Scientist: The target is a peptidyl-prolyl cis-trans isomerase from Burkholderia multivorans: MSVITTASGLKYEDLTEGTGAEAQAGQTVSVHYTGWLTDGQKFDSSKDRNDPFAFVLGGGMVIKGWDEGVQGMKVGGVRRLTIPPQLGYGVRGAGGVIPPNATLVFEVELLAV

The starting design is a 63-residue minibinder: QRERAERLEEIFRIFAMALAGLYPEAREYWKRYLRAYERGDREEREEVLDELAEEFEEELEAL

In silico complex, binder last:
């Protein structure tokens, strides 16, 4: 699998290619995810909660790196996203969880569209 | 008013994942927000954000 860097600076790599429906902007999608900082520290995981997360893709409900990076995944797929700060939580971070100017690494599994 | 609303939406994006994981009560607000978004119901979306901000004020400041 090759790492793709988009014009926005997002990097993504399909770790498992899905066989189901393709995620498109405007759809409500359901995922499991795990997020890390670049030093390997995990900061969240929906799998730890056993509670899939749903959002409207491309709707601005999640960080920009997700709205861009989940598009085109197929159900059953797993994609690693490396999200620079401008596509994540920026200079402000997220109070004690995400430091300022953090690059984020996510593994996102698309469960349904 | 506008600055507050923009900040609340930004905070909500930040916490779509973390708030739901740390505070199970917030997941119901997220579900309401999602349904309102799908219907195009802007008034309900704003109401959800206002209610979330009131209920989780201290938690949001800590994050």
């Amino acid at each position: 699998m090759s790492v793709i860097t988009t014009a926005s600076g997002l990097k993504y790599e399909d770790l498992t290619e899905g066989t189901g429906a393709e995620a498109q902007a405007g759809q409500t999608v359901s995922v499991h995810y795990t997020g890390w900082l670049t030093d390997g520290q995990k900061f969240d995981s929906s799998k730890d909660r056993n509670d899939p997360f749903a959002f409207v893709l491309g709707g601005g409900m999640v960080i920009k790196g997700w709205d861009e990076g989940v598009q085109g995944m197929k159900v059953g797929g797993v994609r690693r996203l490396t999200i620079p700060p401008q596509l994540g939580y920026g200079v402000r971070g997220a109070g004690g969880v995400i430091p300022p100017n953090a690059t984020l690494v996510f593994e996102v599994e698309l469960l349904a569209v | 008013q506008r600055e507050r609303a923009e900040r609340l939406e930004e905070i909500f994006r930040i916490f779509a994942m973390a708030l739901a994981g740390l505070y199970p009560e917030a997941r119901e607000y997220w579900k309401r927000y999602l349904r309102a978004y799908e219907r195009g119901d802007r008034e309900e979306r704003e109401e959800v954000l206002d209610e979330l901000a009131e209920e989780f004020e201290e938690e949001l400041e800590a994050l």

How does it sit?

Colleague: Nothing here has been made or assayed; structures and binding effects alike are computed. The binder's first helix sets Met17 among the target's aromatic Phe53, Trp66 and Phe106, and Ile14 against target Tyr89. From its second helix, Trp30, Tyr33, Leu34 and Tyr37 surround target Met61.

Scientist: What do the binder mutations Ala18 to His and Tyr37 to Arg do?

Colleague: Predicted affinity decreases. Binder Tyr37 covers target Val56 and Met61 in the parent sequence, a greasy patch that may suit a charge poorly. The variant cannot be placed reliably, so its contacts are unknown.

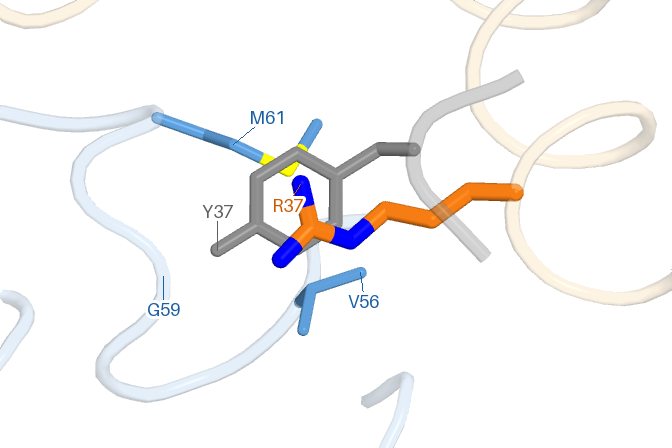
Tyr37 to Arg near target Val56, Gly59 and Met61, with the old side chain gray, the new one orange and target residues blue. Throughout, dashed lines are the polar contacts of just the one model drawn; the discussion ignores those that don't recur across predictions.

Scientist: And Ala16 to Ser with Ala18 to Leu?

Colleague: The modelled interface improves, and both enter the parent sequence. Ser16 adds a hydrogen bond to the backbone of target Met61. Leu18 brushes target Phe43, Tyr89, Val97 and Ile98, where alanine has no lasting contact. Either could explain the gain.

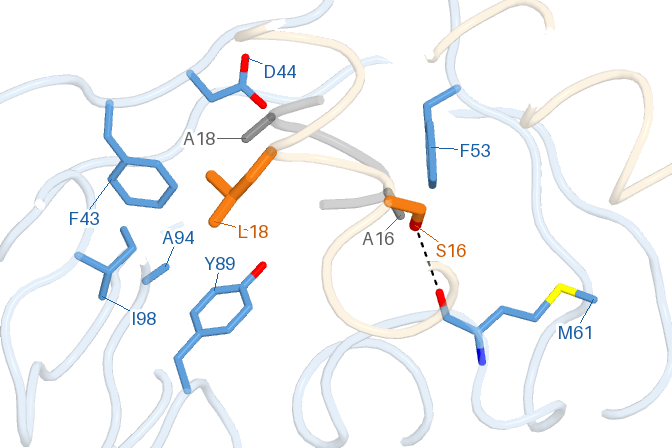
Ala16 to Ser and Ala18 to Leu near target Phe43, Met61, Tyr89 and Ile98.

Scientist: What about Ile14 to Pro, Met17 to Ala and Ala20 to Trp?

Colleague: The predicted effect is negative. Trp20 reaches target Asp51 and Phe53, but Ala17 gives up methionine's contact with target Trp66. Proline may also strain the first helix.

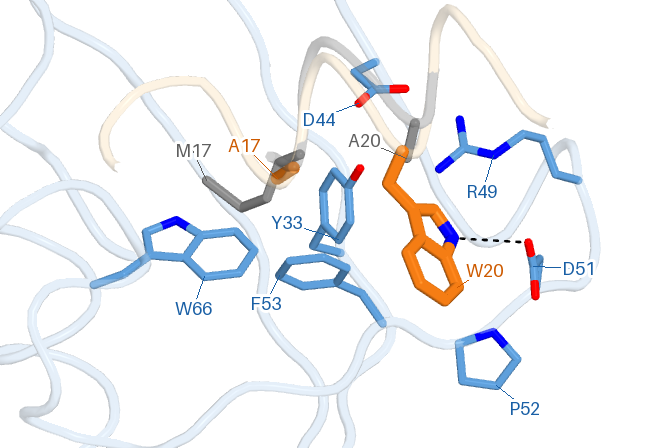
Met17 to Ala and Ala20 to Trp near target Asp51, Phe53 and Trp66.

Scientist: Leu18 to Tyr, Leu34 to Gly and Glu38 to Pro?

Colleague: Predicted affinity falls sharply, and no trustworthy arrangement emerges. The mutations remove the side chains that cover target Phe55 and hydrogen-bond to target Thr28. Glycine and proline probably destabilize the second helix, and tyrosine may be too bulky for its site.

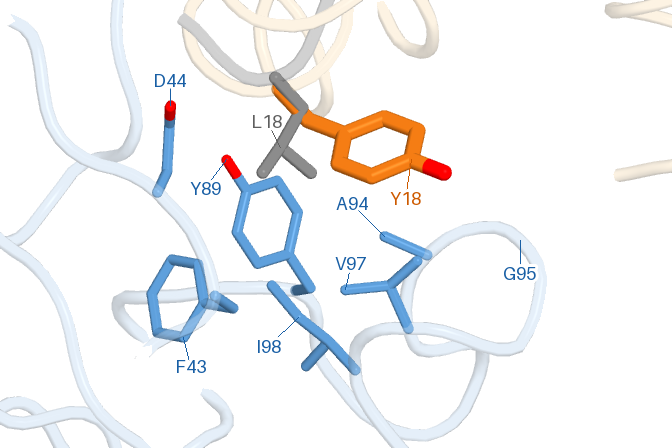
Leu18 to Tyr near target Phe43, Tyr89, Val97 and Ile98.

Scientist: How do Leu18 to His and Leu63 to His fare?

Colleague: They are expected to reduce affinity. His18 rests only on target Val97, suggesting that a polar ring fits leucine's hydrophobic surroundings less well. At the binder's tail, His63 meets target Gly95 but loses a backbone hydrogen bond to target Arg92.

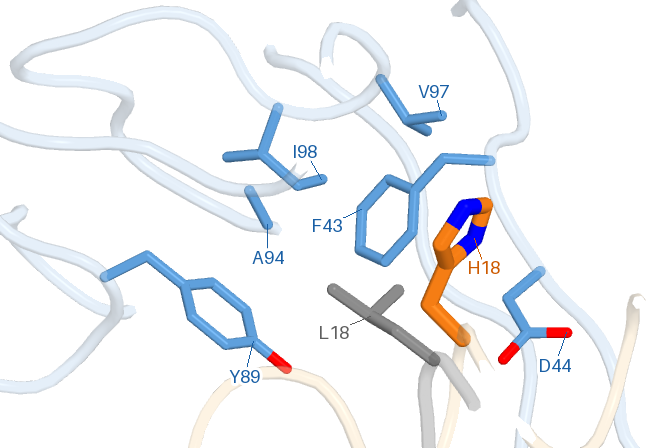
Leu18 to His near target Phe43, Tyr89 and Val97.

Scientist: Ser16 to Asp with Arg27 to Lys?

Colleague: The modelled interface deteriorates. Asp16 hydrogen-bonds to the target backbone at Val62 instead of Met61, bringing a charge beside nonpolar residues. Binder positions 27 and 31 also both lose their salt bridges to target Asp51, which may contribute.

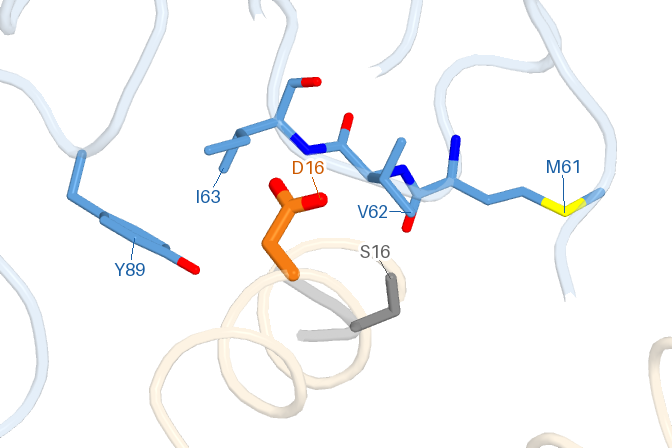
Ser16 to Asp near target Met61 and Val62, with the old binder laid onto the new pose.

Scientist: What follows from Arg13 to Glu, Gly21 to Ala and Leu63 to Phe?

Colleague: Predicted affinity decreases. Glu13 only grazes target Met61, which arginine lies against, and binder Lys31 loses its salt bridge. New contacts from Ala21 to target Asp44 and Phe63 to target Gly95 apparently do not compensate.

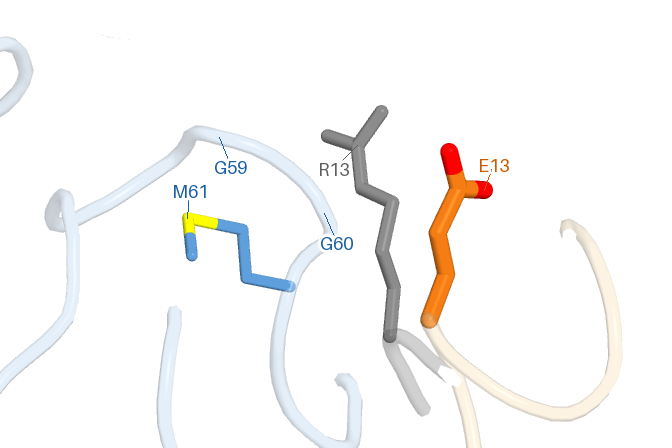
Arg13 to Glu near target Gly59, Gly60 and Met61.

Scientist: Arg13 to Asn, Phe15 to Tyr and Leu18 to Ile?

Colleague: This variant is expected to enhance affinity and becomes the parent sequence. Ile18 settles against target Tyr89, Ala94, Val97 and Ile98, which leucine only skims, so its branching may fit better. Tyr15 adds a hydrogen bond to the backbone of target Gly93, and Asn13 contacts target Gly60 as well as Met61. The credit cannot be separated.

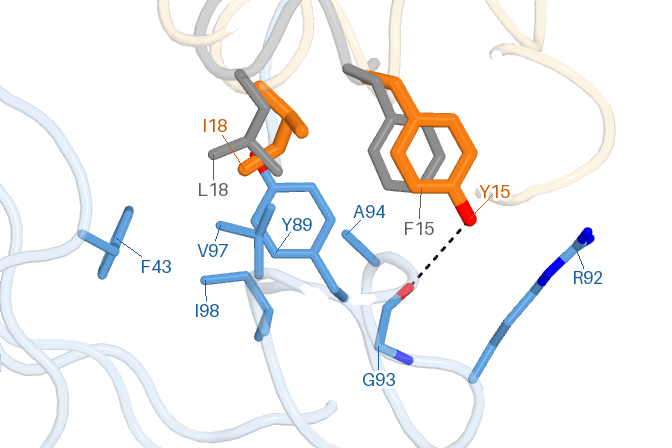
Leu18 to Ile and Phe15 to Tyr near target Tyr89, Gly93, Ala94, Val97 and Ile98.

Scientist: And Ala20 to Glu, Lys31 to Arg and Leu34 to Arg?

Colleague: The predicted effect is strongly negative. Arg31 preserves the salt bridge to target Asp51, but Glu20 puts a like charge near that aspartate. Arg34 loses leucine's contacts with target Phe55 and Met61. Both repulsion and lost hydrophobic cover are plausible causes.

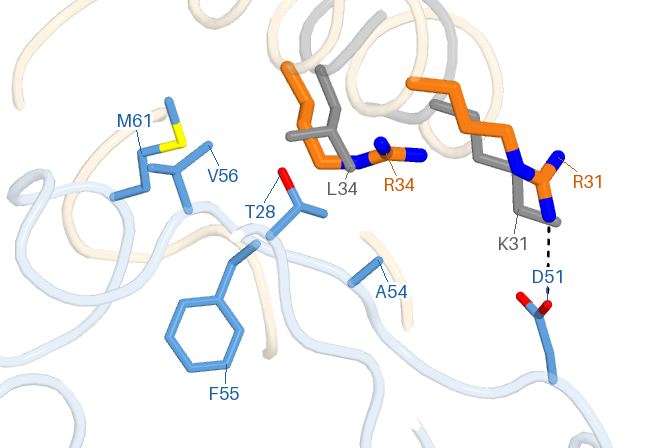
Leu34 to Arg and Lys31 to Arg near target Asp51, Ala54, Phe55 and Met61.

Scientist: What about Lys31 to Leu with Glu38 to Arg?

Colleague: The modelled interface deteriorates markedly. Leu31 cannot pair with target Asp51, and Arg38 touches target Thr28 without glutamate's hydrogen bond. Binder Ile18 and Leu22 lose contacts too, so these polar links may help position the whole binder.

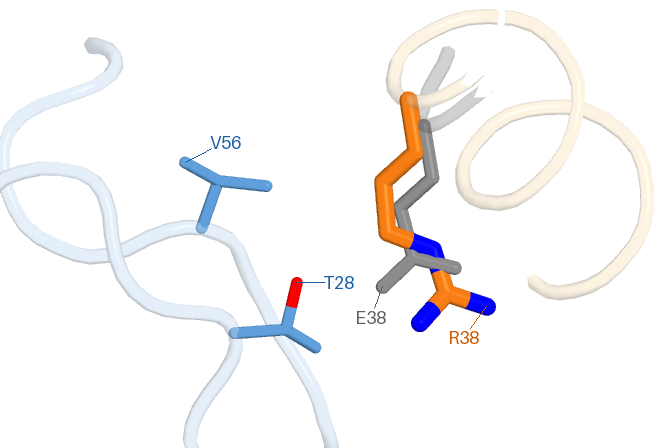
Glu38 to Arg near target Thr28 and Val56.

Scientist: Asn13 to Glu, Tyr15 to Phe and the binder's Tyr33 to Asp?

Colleague: Predicted affinity drops steeply, and the binder's placement becomes uncertain. Two side chains that lie against target Met61 turn acidic, probably a poor match for methionine. Phe15 also lacks the hydroxyl for bonding to target Gly93.

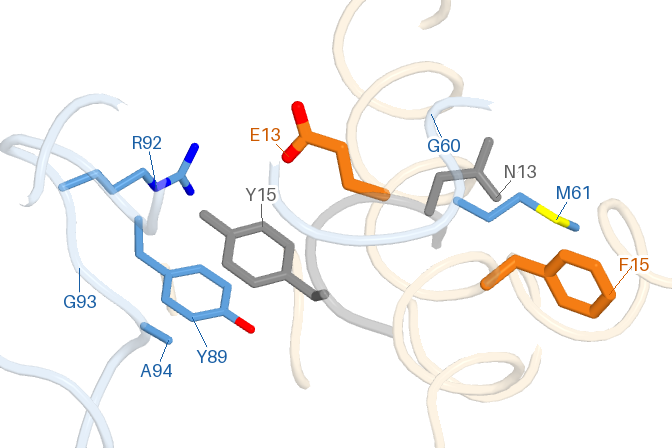
Asn13 to Glu and Tyr15 to Phe near target Met61, Tyr89 and Gly93, with the variant laid onto the earlier pose.

Scientist: How about Met17 to Ser, Ile18 to Thr and Arg27 to Gly?

Colleague: They are expected to reduce affinity greatly. Ser17 keeps target Phe53 but loses Val62, Ile63 and Trp66. Thr18 trades isoleucine's hydrophobic contacts for a hydrogen bond to target Tyr89, and Gly27 forfeits a salt bridge. Small polar residues probably leave the pocket underfilled.

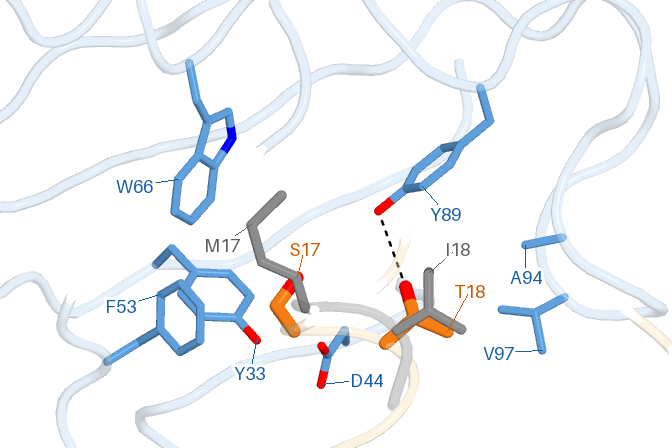
Met17 to Ser and Ile18 to Thr near target Phe53, Trp66 and Tyr89.

Scientist: Ile14 to Leu with Ser16 to Asp?

Colleague: There is a large decrease in predicted affinity. Leu14 retains the contact with target Tyr89, whereas Asp16 loses serine's hydrogen bond and sits loosely by target Phe53, Met61 and Val62. An unpaired charge there is a likely cause, though it is not isolated.

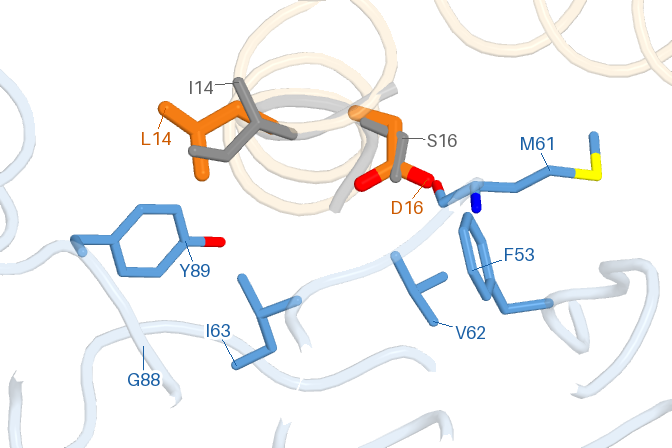
Ile14 to Leu and Ser16 to Asp near target Phe53, Met61, Val62 and Tyr89.

Scientist: And Ile18 to Val, Arg27 to Lys and Lys31 to Ile?

Colleague: The predicted effect is negative. The shorter Val18 no longer reaches target Val97 and Ile98. Lys27 still pairs with target Asp51 and adds a hydrogen bond to the backbone of target Pro52, but Ile31 abandons the other salt bridge.

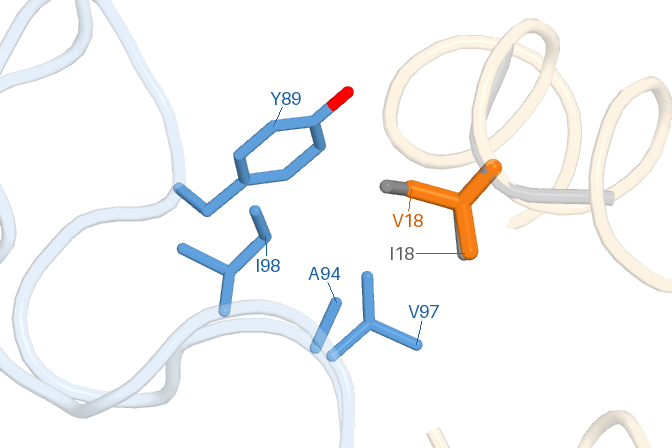
Ile18 to Val near target Tyr89, Ala94, Val97 and Ile98.

Scientist: What do Met17 to Leu and Ala20 to Val do?

Colleague: Predicted affinity increases, so both are kept. Leu17 holds target Phe53 and Trp66 and exchanges target Val62 and Ile63 for the target's Tyr33 and Phe106. Val20 offers target Phe53 a larger nonpolar surface. This fit may outweigh the loss of binder Tyr15's hydrogen bond and Arg27's salt bridge.

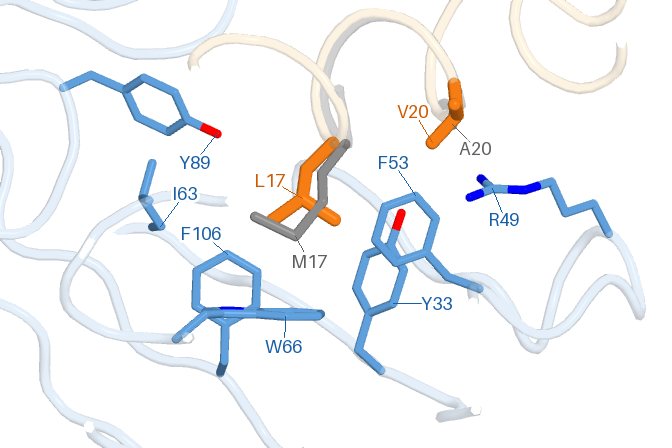
Met17 to Leu and Ala20 to Val near target Tyr33, Phe53, Trp66 and Phe106.

Scientist: Ile14 to Glu, Arg45 to Lys and Leu63 to Met?

Colleague: The predicted effect is positive, and all three carry forward, although the contacts do not explain why. Glu14, like isoleucine, just brushes target Ile63 and Tyr89. Position 45, in the third helix, makes no persistent contact either way. Met63 keeps the backbone hydrogen bond to target Arg92 but leaves target Ala94.

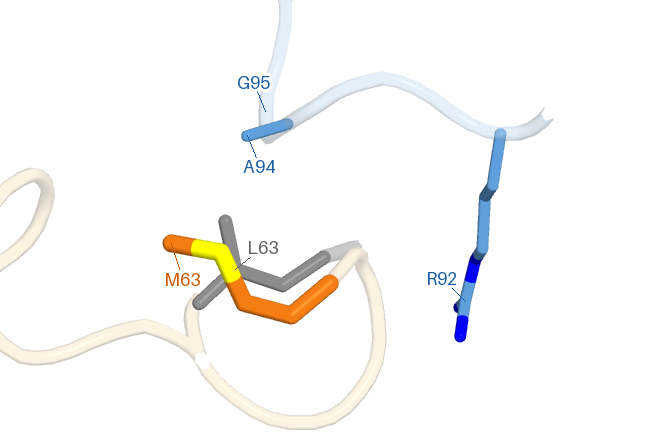
Leu63 to Met near target Arg92, Ala94 and Gly95.

Scientist: What about Leu8 to Ile, Tyr37 to Val and Phe56 to Met?

Colleague: The modelled interface improves, and these are retained. Binder positions 8 and 56 stay off the target, while Val37 loses target Met61 and only grazes Val56. The benefit may be indirect, since Ile18 now reaches target Phe43, Leu34 meets target Thr28, and Met63 makes a backbone hydrogen bond with target Gly95.

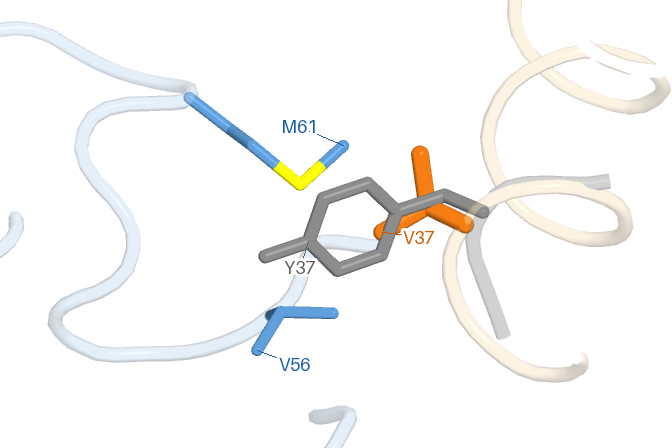
Tyr37 to Val near target Val56 and Met61.

Scientist: Which design is best overall?

Colleague: That last variant, with predicted affinity far above the starting design's: QRERAERIEEIFNEYSLILVGLYPEAREYWKRYLRAVERGDREEKEEVLDELAEEMEEELEAM

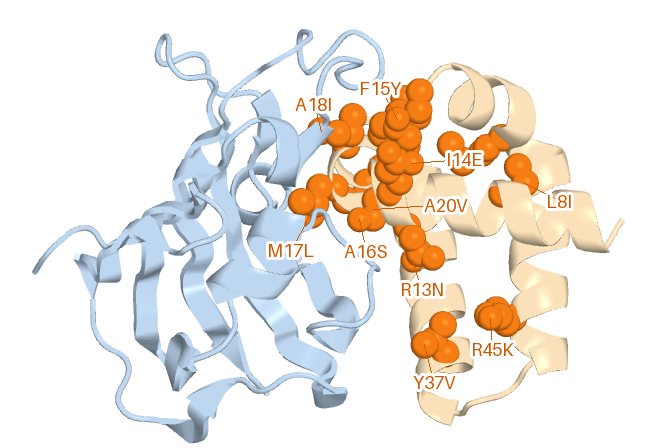
The final complex, with the target pale blue, the binder pale orange and side chains that differ from the start as orange spheres.

Scientist: So what does this target want from a binder?

Colleague: The mutations come in groups, so individual preferences are inferences. On the binder's first helix, the predictions favor branched hydrophobic residues: Leu17 in the aromatic pocket, Ile18 against target Tyr89, Val97 and Ile98, and Val20 on target Phe53. Alongside them, a small neutral Ser16 bonds to the target backbone, and aromatic Tyr15 lies on target Tyr89.

On the second helix, they favor Trp30, Tyr33 and Leu34 around target Met61, flanked by Lys31 pairing with target Asp51 and Glu38 bonding to target Thr28. They disfavor acidic residues at binder positions 13, 16, 20 and 33, small or polar residues at 17 and 18, arginine at 34 or 38, and new prolines or glycines in the contacting helices.